Scientist: The target is a PE domain-containing protein from Nocardia: MAQKVTIDYGQADIAAFKQGALSGHIKFDPDVVDDMVRVYDDLIDGLQKEIKSIEKITNVNNFGGFPSTQQLAEGFGRKADEYATVLKQFVVGATQLQEAYLIAGGKIKDAEAKNAQLIRIAGEGNPAQ
The starting minibinder is: QFVFTKKQLKKLRKFNKKFFAELLEYRREFKGIIKDLSDKELIKTYKKIEKLFDKLEKKAEKD
All structures and effects here come from computation, not experiment.

What does L42E do in the binder's second helix?

Colleague: It is predicted to be tolerated, and the parent sequence stays. Leu42 only grazes the target's Leu43, so there is probably little to lose. The glutamate lies near the target's Glu50, another negative charge, without evident cost.

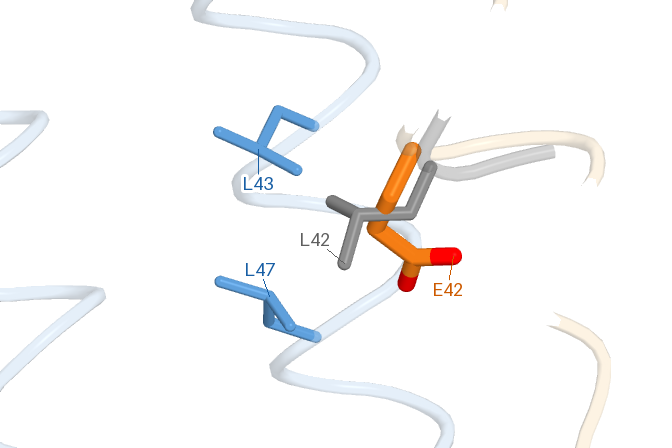
L42E beside the target's Leu43 and Leu47, with the old side chain gray, the new one orange and target residues blue. Here and below, any dashes link polar atoms that lie close in one sampled model; the description keeps to bonds found in a majority of the models.

Scientist: And Y26R, in the first helix?

Colleague: Predicted binding is essentially unchanged, so the substitution is not kept. Tyr26 rests against the target's Ile7, Tyr83 and Val86, and arginine trades Tyr83 for Phe90. The long hydrocarbon stem of arginine may stand in for the ring on this nonpolar surface.

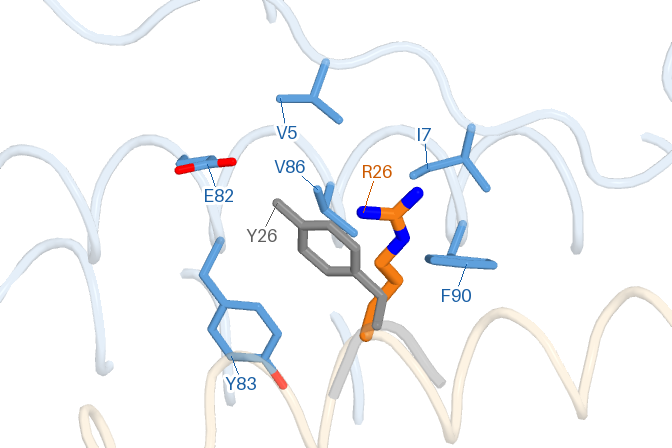
Y26R with the target's Ile7, Tyr83, Val86 and Phe90.

Scientist: How does E41Y, in the second helix, fare?

Colleague: It is predicted to boost binding and joins the parent sequence. Glu41 has no lasting contact, whereas tyrosine brushes the target's Asp42 and Leu43. Removing a negative charge near that aspartate may help, as may an uncharged ring beside the leucine. In the binder's connecting loop, Ile33 and Lys35 also reach the target's Tyr83, and Asp36 gains a backbone hydrogen bond with its Glu50.

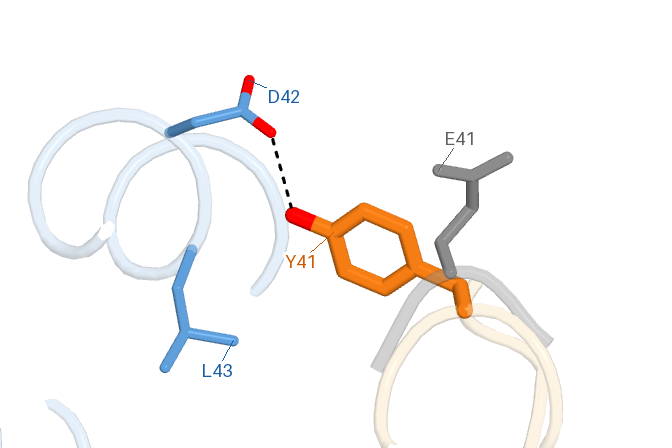
E41Y with the target's Asp42 and Leu43.

Scientist: What about V3H+Y26I+S38D?

Colleague: This candidate is about as likely to bind as the parent sequence, by the model, and is set aside. Unlike the valine, His3 forms a hydrogen bond with the target's Lys27, though through the backbones alone. Ile26 keeps the target's Val86 but exchanges Ile7 and Phe90 for Tyr83. Neither serine nor aspartate at 38 engages the target. The binder's N-terminal end gains some contacts and sheds others, which may even out.

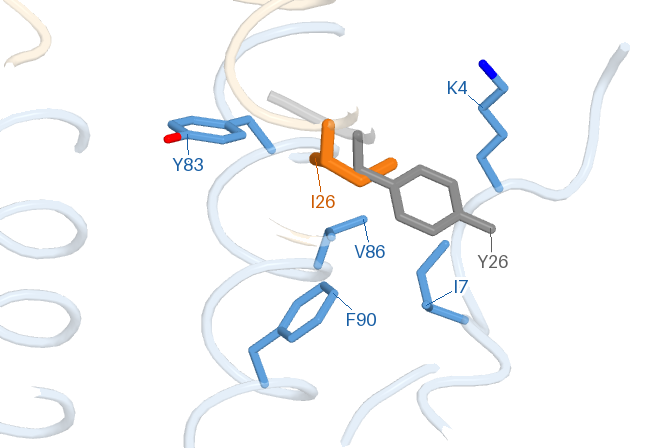
Y26I with the target's Ile7, Tyr83, Val86 and Phe90.

Scientist: What follows from F19L+Y26L+L56V?

Colleague: That candidate is expected to be a much weaker binder and is dropped. Phe19, in the first helix, spans the target's Leu43, Phe90, Gly93, Ala94 and Leu97, while leucine reaches only Phe90. Leu26 moves off the target's Ile7 and Phe90 toward Tyr83 and Leu87. In the second helix, Val56 loses the target's Asp29 and Met36, and the binder as a whole settles differently. Smaller side chains probably underfill these surfaces, though no single substitution can be blamed.

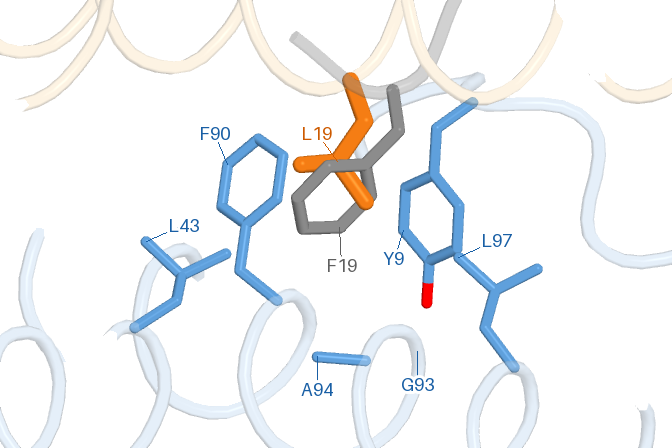
F19L with the target's Tyr9, Leu43, Phe90, Gly93, Ala94 and Leu97.

Scientist: And L9D+F30P+L37Q?

Colleague: The combination is predicted to be tolerated, with no gain to carry forward. Asp9, in the first helix, gives up leucine's contact with the target's Phe28. In the connecting loop, Pro30 retains only the target's Tyr83 from phenylalanine's broad patch, and Gln37 merely skims its Glu50, losing Gly46, Leu47 and a backbone hydrogen bond. The binder's Phe2 picks up target residues 28 to 30, but the contacts don't fully explain why these losses cost so little.

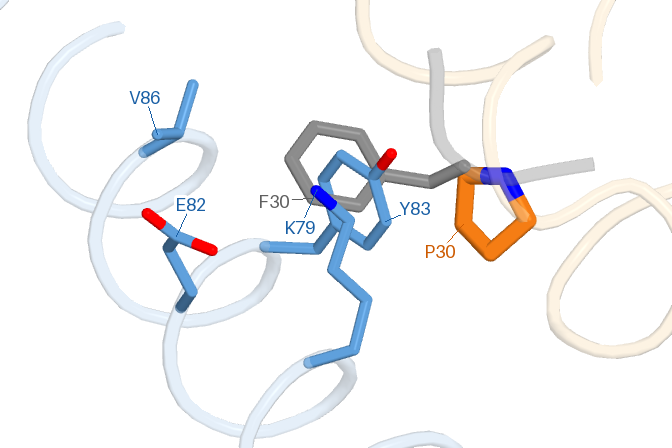
F30P with the target's Lys79, Glu82, Tyr83 and Val86.

Scientist: How about L9K+E29D+Y41W?

Colleague: This one is expected to be a stronger binder, and it becomes the parent sequence. Trp41 lies against the target's Asp42 and Leu43, which tyrosine only brushes. Lys9 loses the target's Phe28, and the binder's Asp29 loses a faint contact with the target's Lys79. Meanwhile the binder's Phe2 settles onto target residues 27 to 29, as Phe4, Thr5 and Gln8 shed contacts. The larger ring is a plausible source of the gain, but its effect isn't isolated.

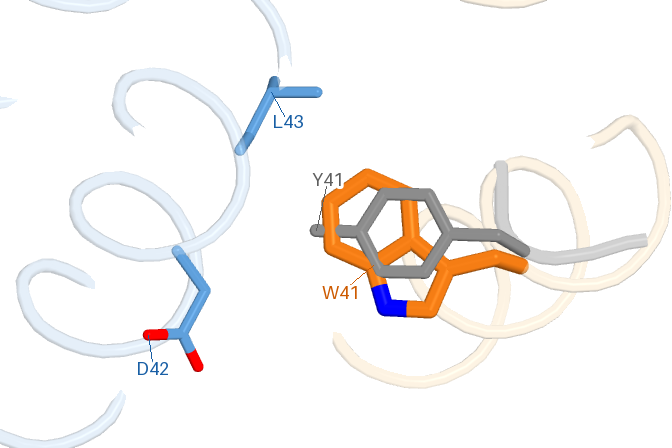
Y41W with the target's Asp42 and Leu43.

Scientist: What does L12I do in the first helix?

Colleague: It is predicted to diminish binding, so leucine stays. Both side chains meet the target's Phe17. Elsewhere, the binder's Phe53 loses the target's Tyr101 and Phe30 loses its Phe76, although Leu37 and Leu56 gain contacts. Isoleucine branches closer to the backbone and may subtly change how the helices sit.

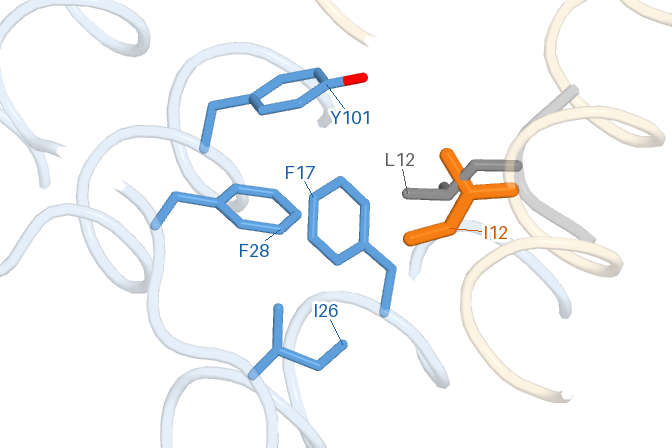
L12I with the target's Phe17, Ile26, Phe28 and Tyr101.

Scientist: And F30Y, in the connecting loop?

Colleague: The model finds it no more or less likely to bind, and the parent sequence stands. Tyrosine keeps the target's Lys79 and Tyr83 and adds a hydrogen bond to Glu82, but leaves Phe76 and Ala80. The polar gain may simply offset the lost nonpolar contact.

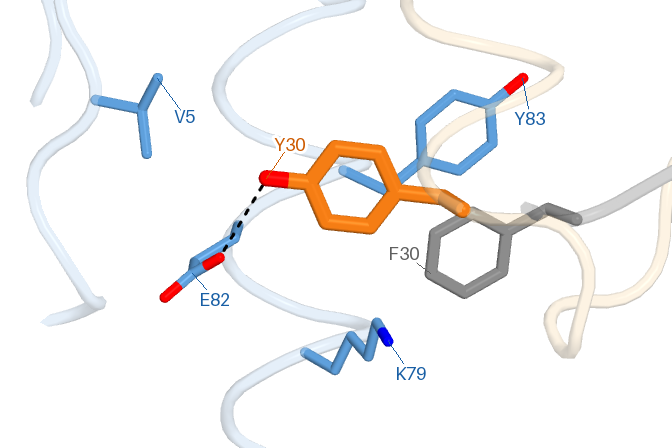
F30Y, with the old binder overlaid on the new pose, beside the target's Lys79, Glu82 and Tyr83.

Scientist: What happens with F20R+Y26Q+R27M, all in the first helix?

Colleague: The set is predicted to be damaging and is discarded. Arg20 loses phenylalanine's contact with the target's Leu43, Gln26 keeps the same neighbours as tyrosine, and Met27 only grazes the target's Tyr83, where arginine rests against it. Putting a charge in place of a ring that covers a leucine is a likely cost, though the other substitutions could contribute.

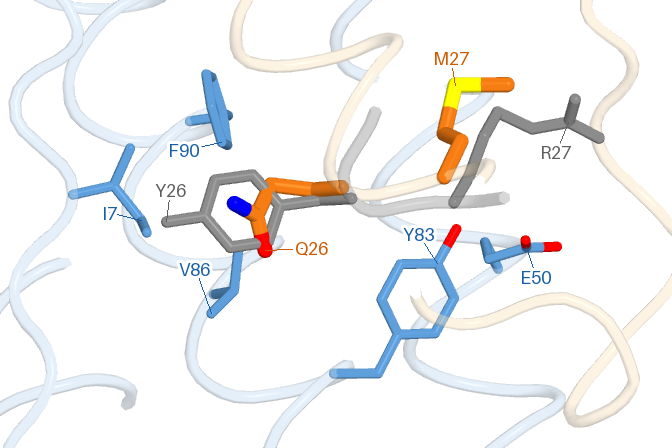
Y26Q+R27M with the target's Ile7, Glu50, Tyr83, Val86 and Phe90.

Scientist: How does F2Y+F15L+I33F compare?

Colleague: Expected binding is about level, so none is adopted. Tyr2 adds a hydrogen bond to the target's Asp29. Leu15, in the first helix, keeps the target's Gly10, Asp13 and Ile14 but falls short of Leu97. In the loop, Phe33 meets the target's Phe76 just as isoleucine does. These positions seem to allow some variation in nonpolar shape.

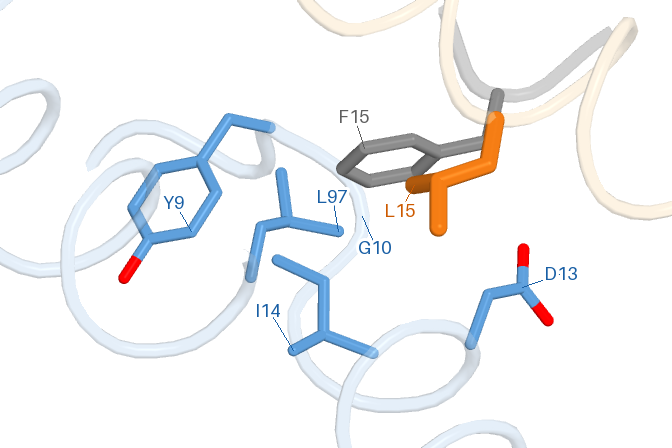
F15L with the target's Tyr9, Gly10, Asp13, Ile14 and Leu97.

Scientist: And F2Y alone?

Colleague: It is predicted to be tolerated, leaving the parent sequence as it is. Either ring lies along the target's Lys27, Phe28, Asp29 and Pro30. The added hydrogen bond to Asp29 brings no evident benefit, perhaps because water competes for both partners.

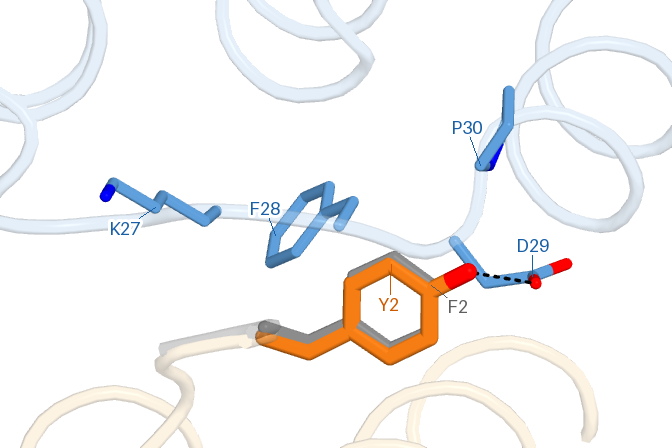
F2Y with the target's Lys27, Phe28, Asp29 and Pro30.

Scientist: What about Q8E+L12I+K18R, along the first helix?

Colleague: This candidate is less likely to bind, by the model, and goes no further. Glu8 stays beside the target's Ile26 but lacks glutamine's hydrogen-bond donor, losing the link to the target's His25 backbone. Arg18 preserves lysine's salt bridge to the target's Asp8. Ile12 still meets the target's Phe17, and the binder's Phe53 again leaves Tyr101. Since L12I lowers predicted binding alone, it may suffice to explain this.

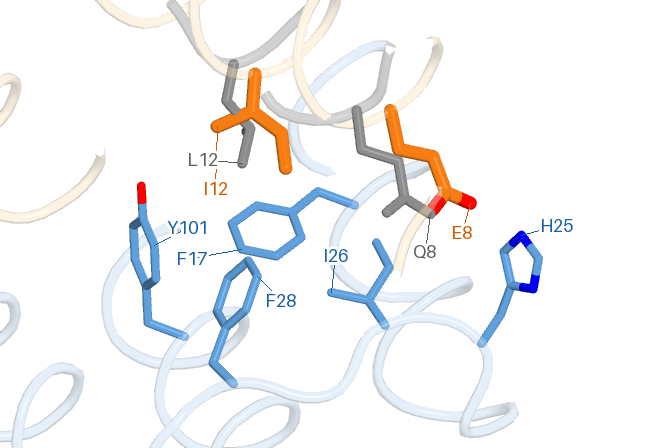
Q8E+L12I with the target's Phe17, His25, Ile26, Phe28 and Tyr101.

Scientist: And L12I+K18F+K48R?

Colleague: A weaker binder is expected, so the parent sequence is retained. Phe18 replaces the salt bridge to the target's Asp8 with contact along residues 8 to 10. Arg48, in the second helix, keeps the target's Val39 and adds a salt bridge to its Asp42. Ile12 remains against the target's Phe17, but the binder's Phe53 parts from Tyr101 once more, which again points to L12I.

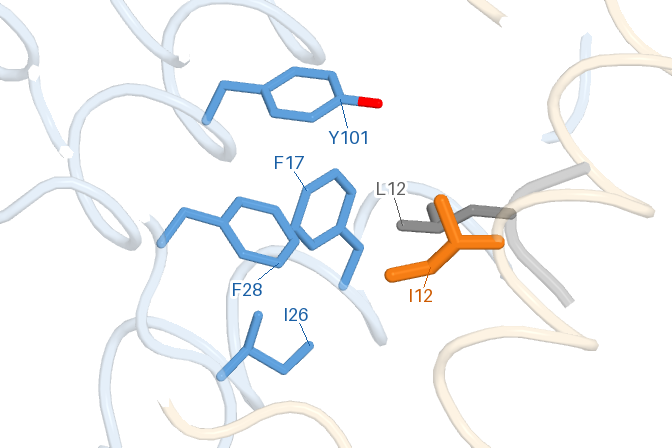
L12I with the target's Phe17, Ile26, Phe28 and Tyr101.

Scientist: What does I49L+K55P+L56I do in the second helix?

Colleague: It is predicted to diminish binding sharply and is not kept. Leu49 holds the target's Val39 and Tyr40 but loses Met36, which Ile56 adds to its contacts with Phe28 and Val32. Pro55 touches the target's Val32, as lysine does. These modest changes hardly explain the drop. Proline cannot donate a backbone hydrogen bond and may disrupt the helix, though it isn't tried alone.

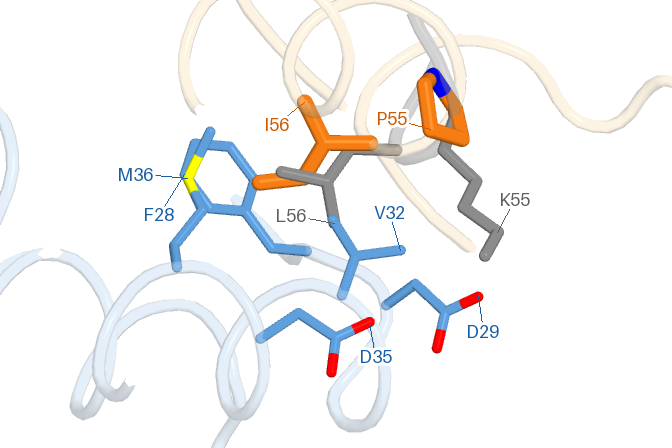
K55P+L56I with the target's Phe28, Asp29, Val32, Asp35 and Met36.

Scientist: And F2K+F30Y+F53E?

Colleague: That is predicted to be severely damaging, and it is rejected. Lys2 loses the whole stretch from the target's Lys27 to Pro30. Glu53, in the second helix, loses the target's Tyr101 and hardly reaches Met36. Tyr30 again hydrogen-bonds to the target's Glu82. As F30Y is tolerated alone, the likelier cause is exchanging a ring for a charge at 2, 53 or both.

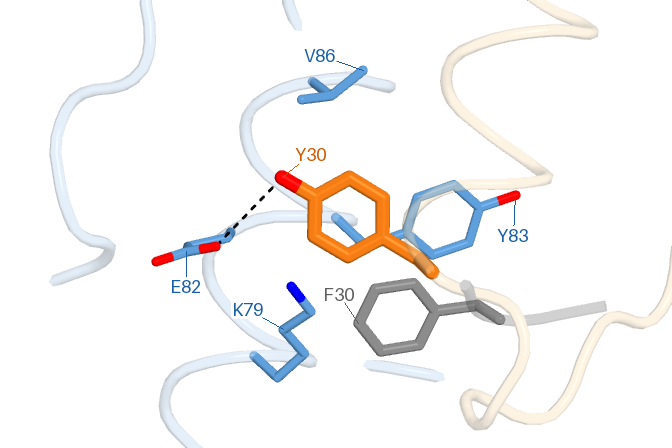
F30Y, with the old binder overlaid on the new pose, beside the target's Lys79, Glu82, Tyr83 and Val86.

Scientist: Which design comes out best overall?

Colleague: The one carrying L9K+E29D+E41W, which is expected to be a far stronger binder than the start: QFVFTKKQKKKLRKFNKKFFAELLEYRRDFKGIIKDLSDKWLIKTYKKIEKLFDKLEKKAEKD

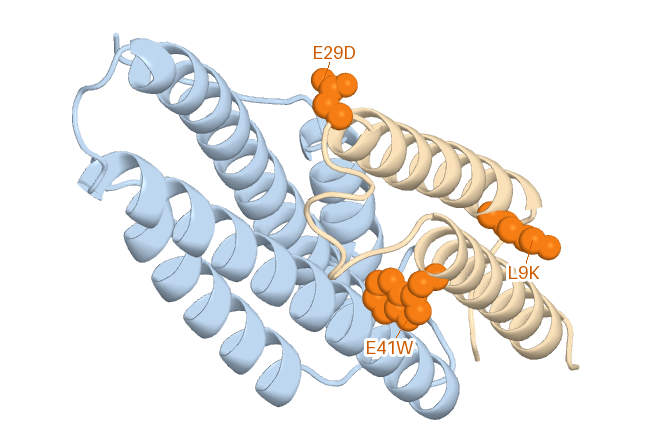
The final complex, with the target pale blue, the binder pale orange and side chains that differ from the start as orange spheres.

Scientist: So what does this target want from a binder?

Colleague: The predictions favor broad nonpolar coverage from both helices. In the first, that means Leu12 against the target's Phe17, and Phe19, Phe20 and Leu23 over its Leu43, Leu47, Phe90 and Ala94. In the second, Ile49, Leu52, Phe53 and Leu56 cover the target's Phe28, Val32, Met36, Tyr40 and Tyr101. An aromatic is favored at 41, beside the target's Asp42 and Leu43, and either phenylalanine or tyrosine suits 2 and 30. The binder's Gln8, Lys18 and Lys59 supply polar links, but extra hydrogen bonds alone bring no predicted gain. Binder positions 9, 26 and 42 can accept a charge.

The clearest single substitution to avoid is isoleucine at 12. On evidence from combinations only, the predictions also disfavor smaller side chains at 19 and 56, charges at 2, 20 and 53, and proline within the second helix.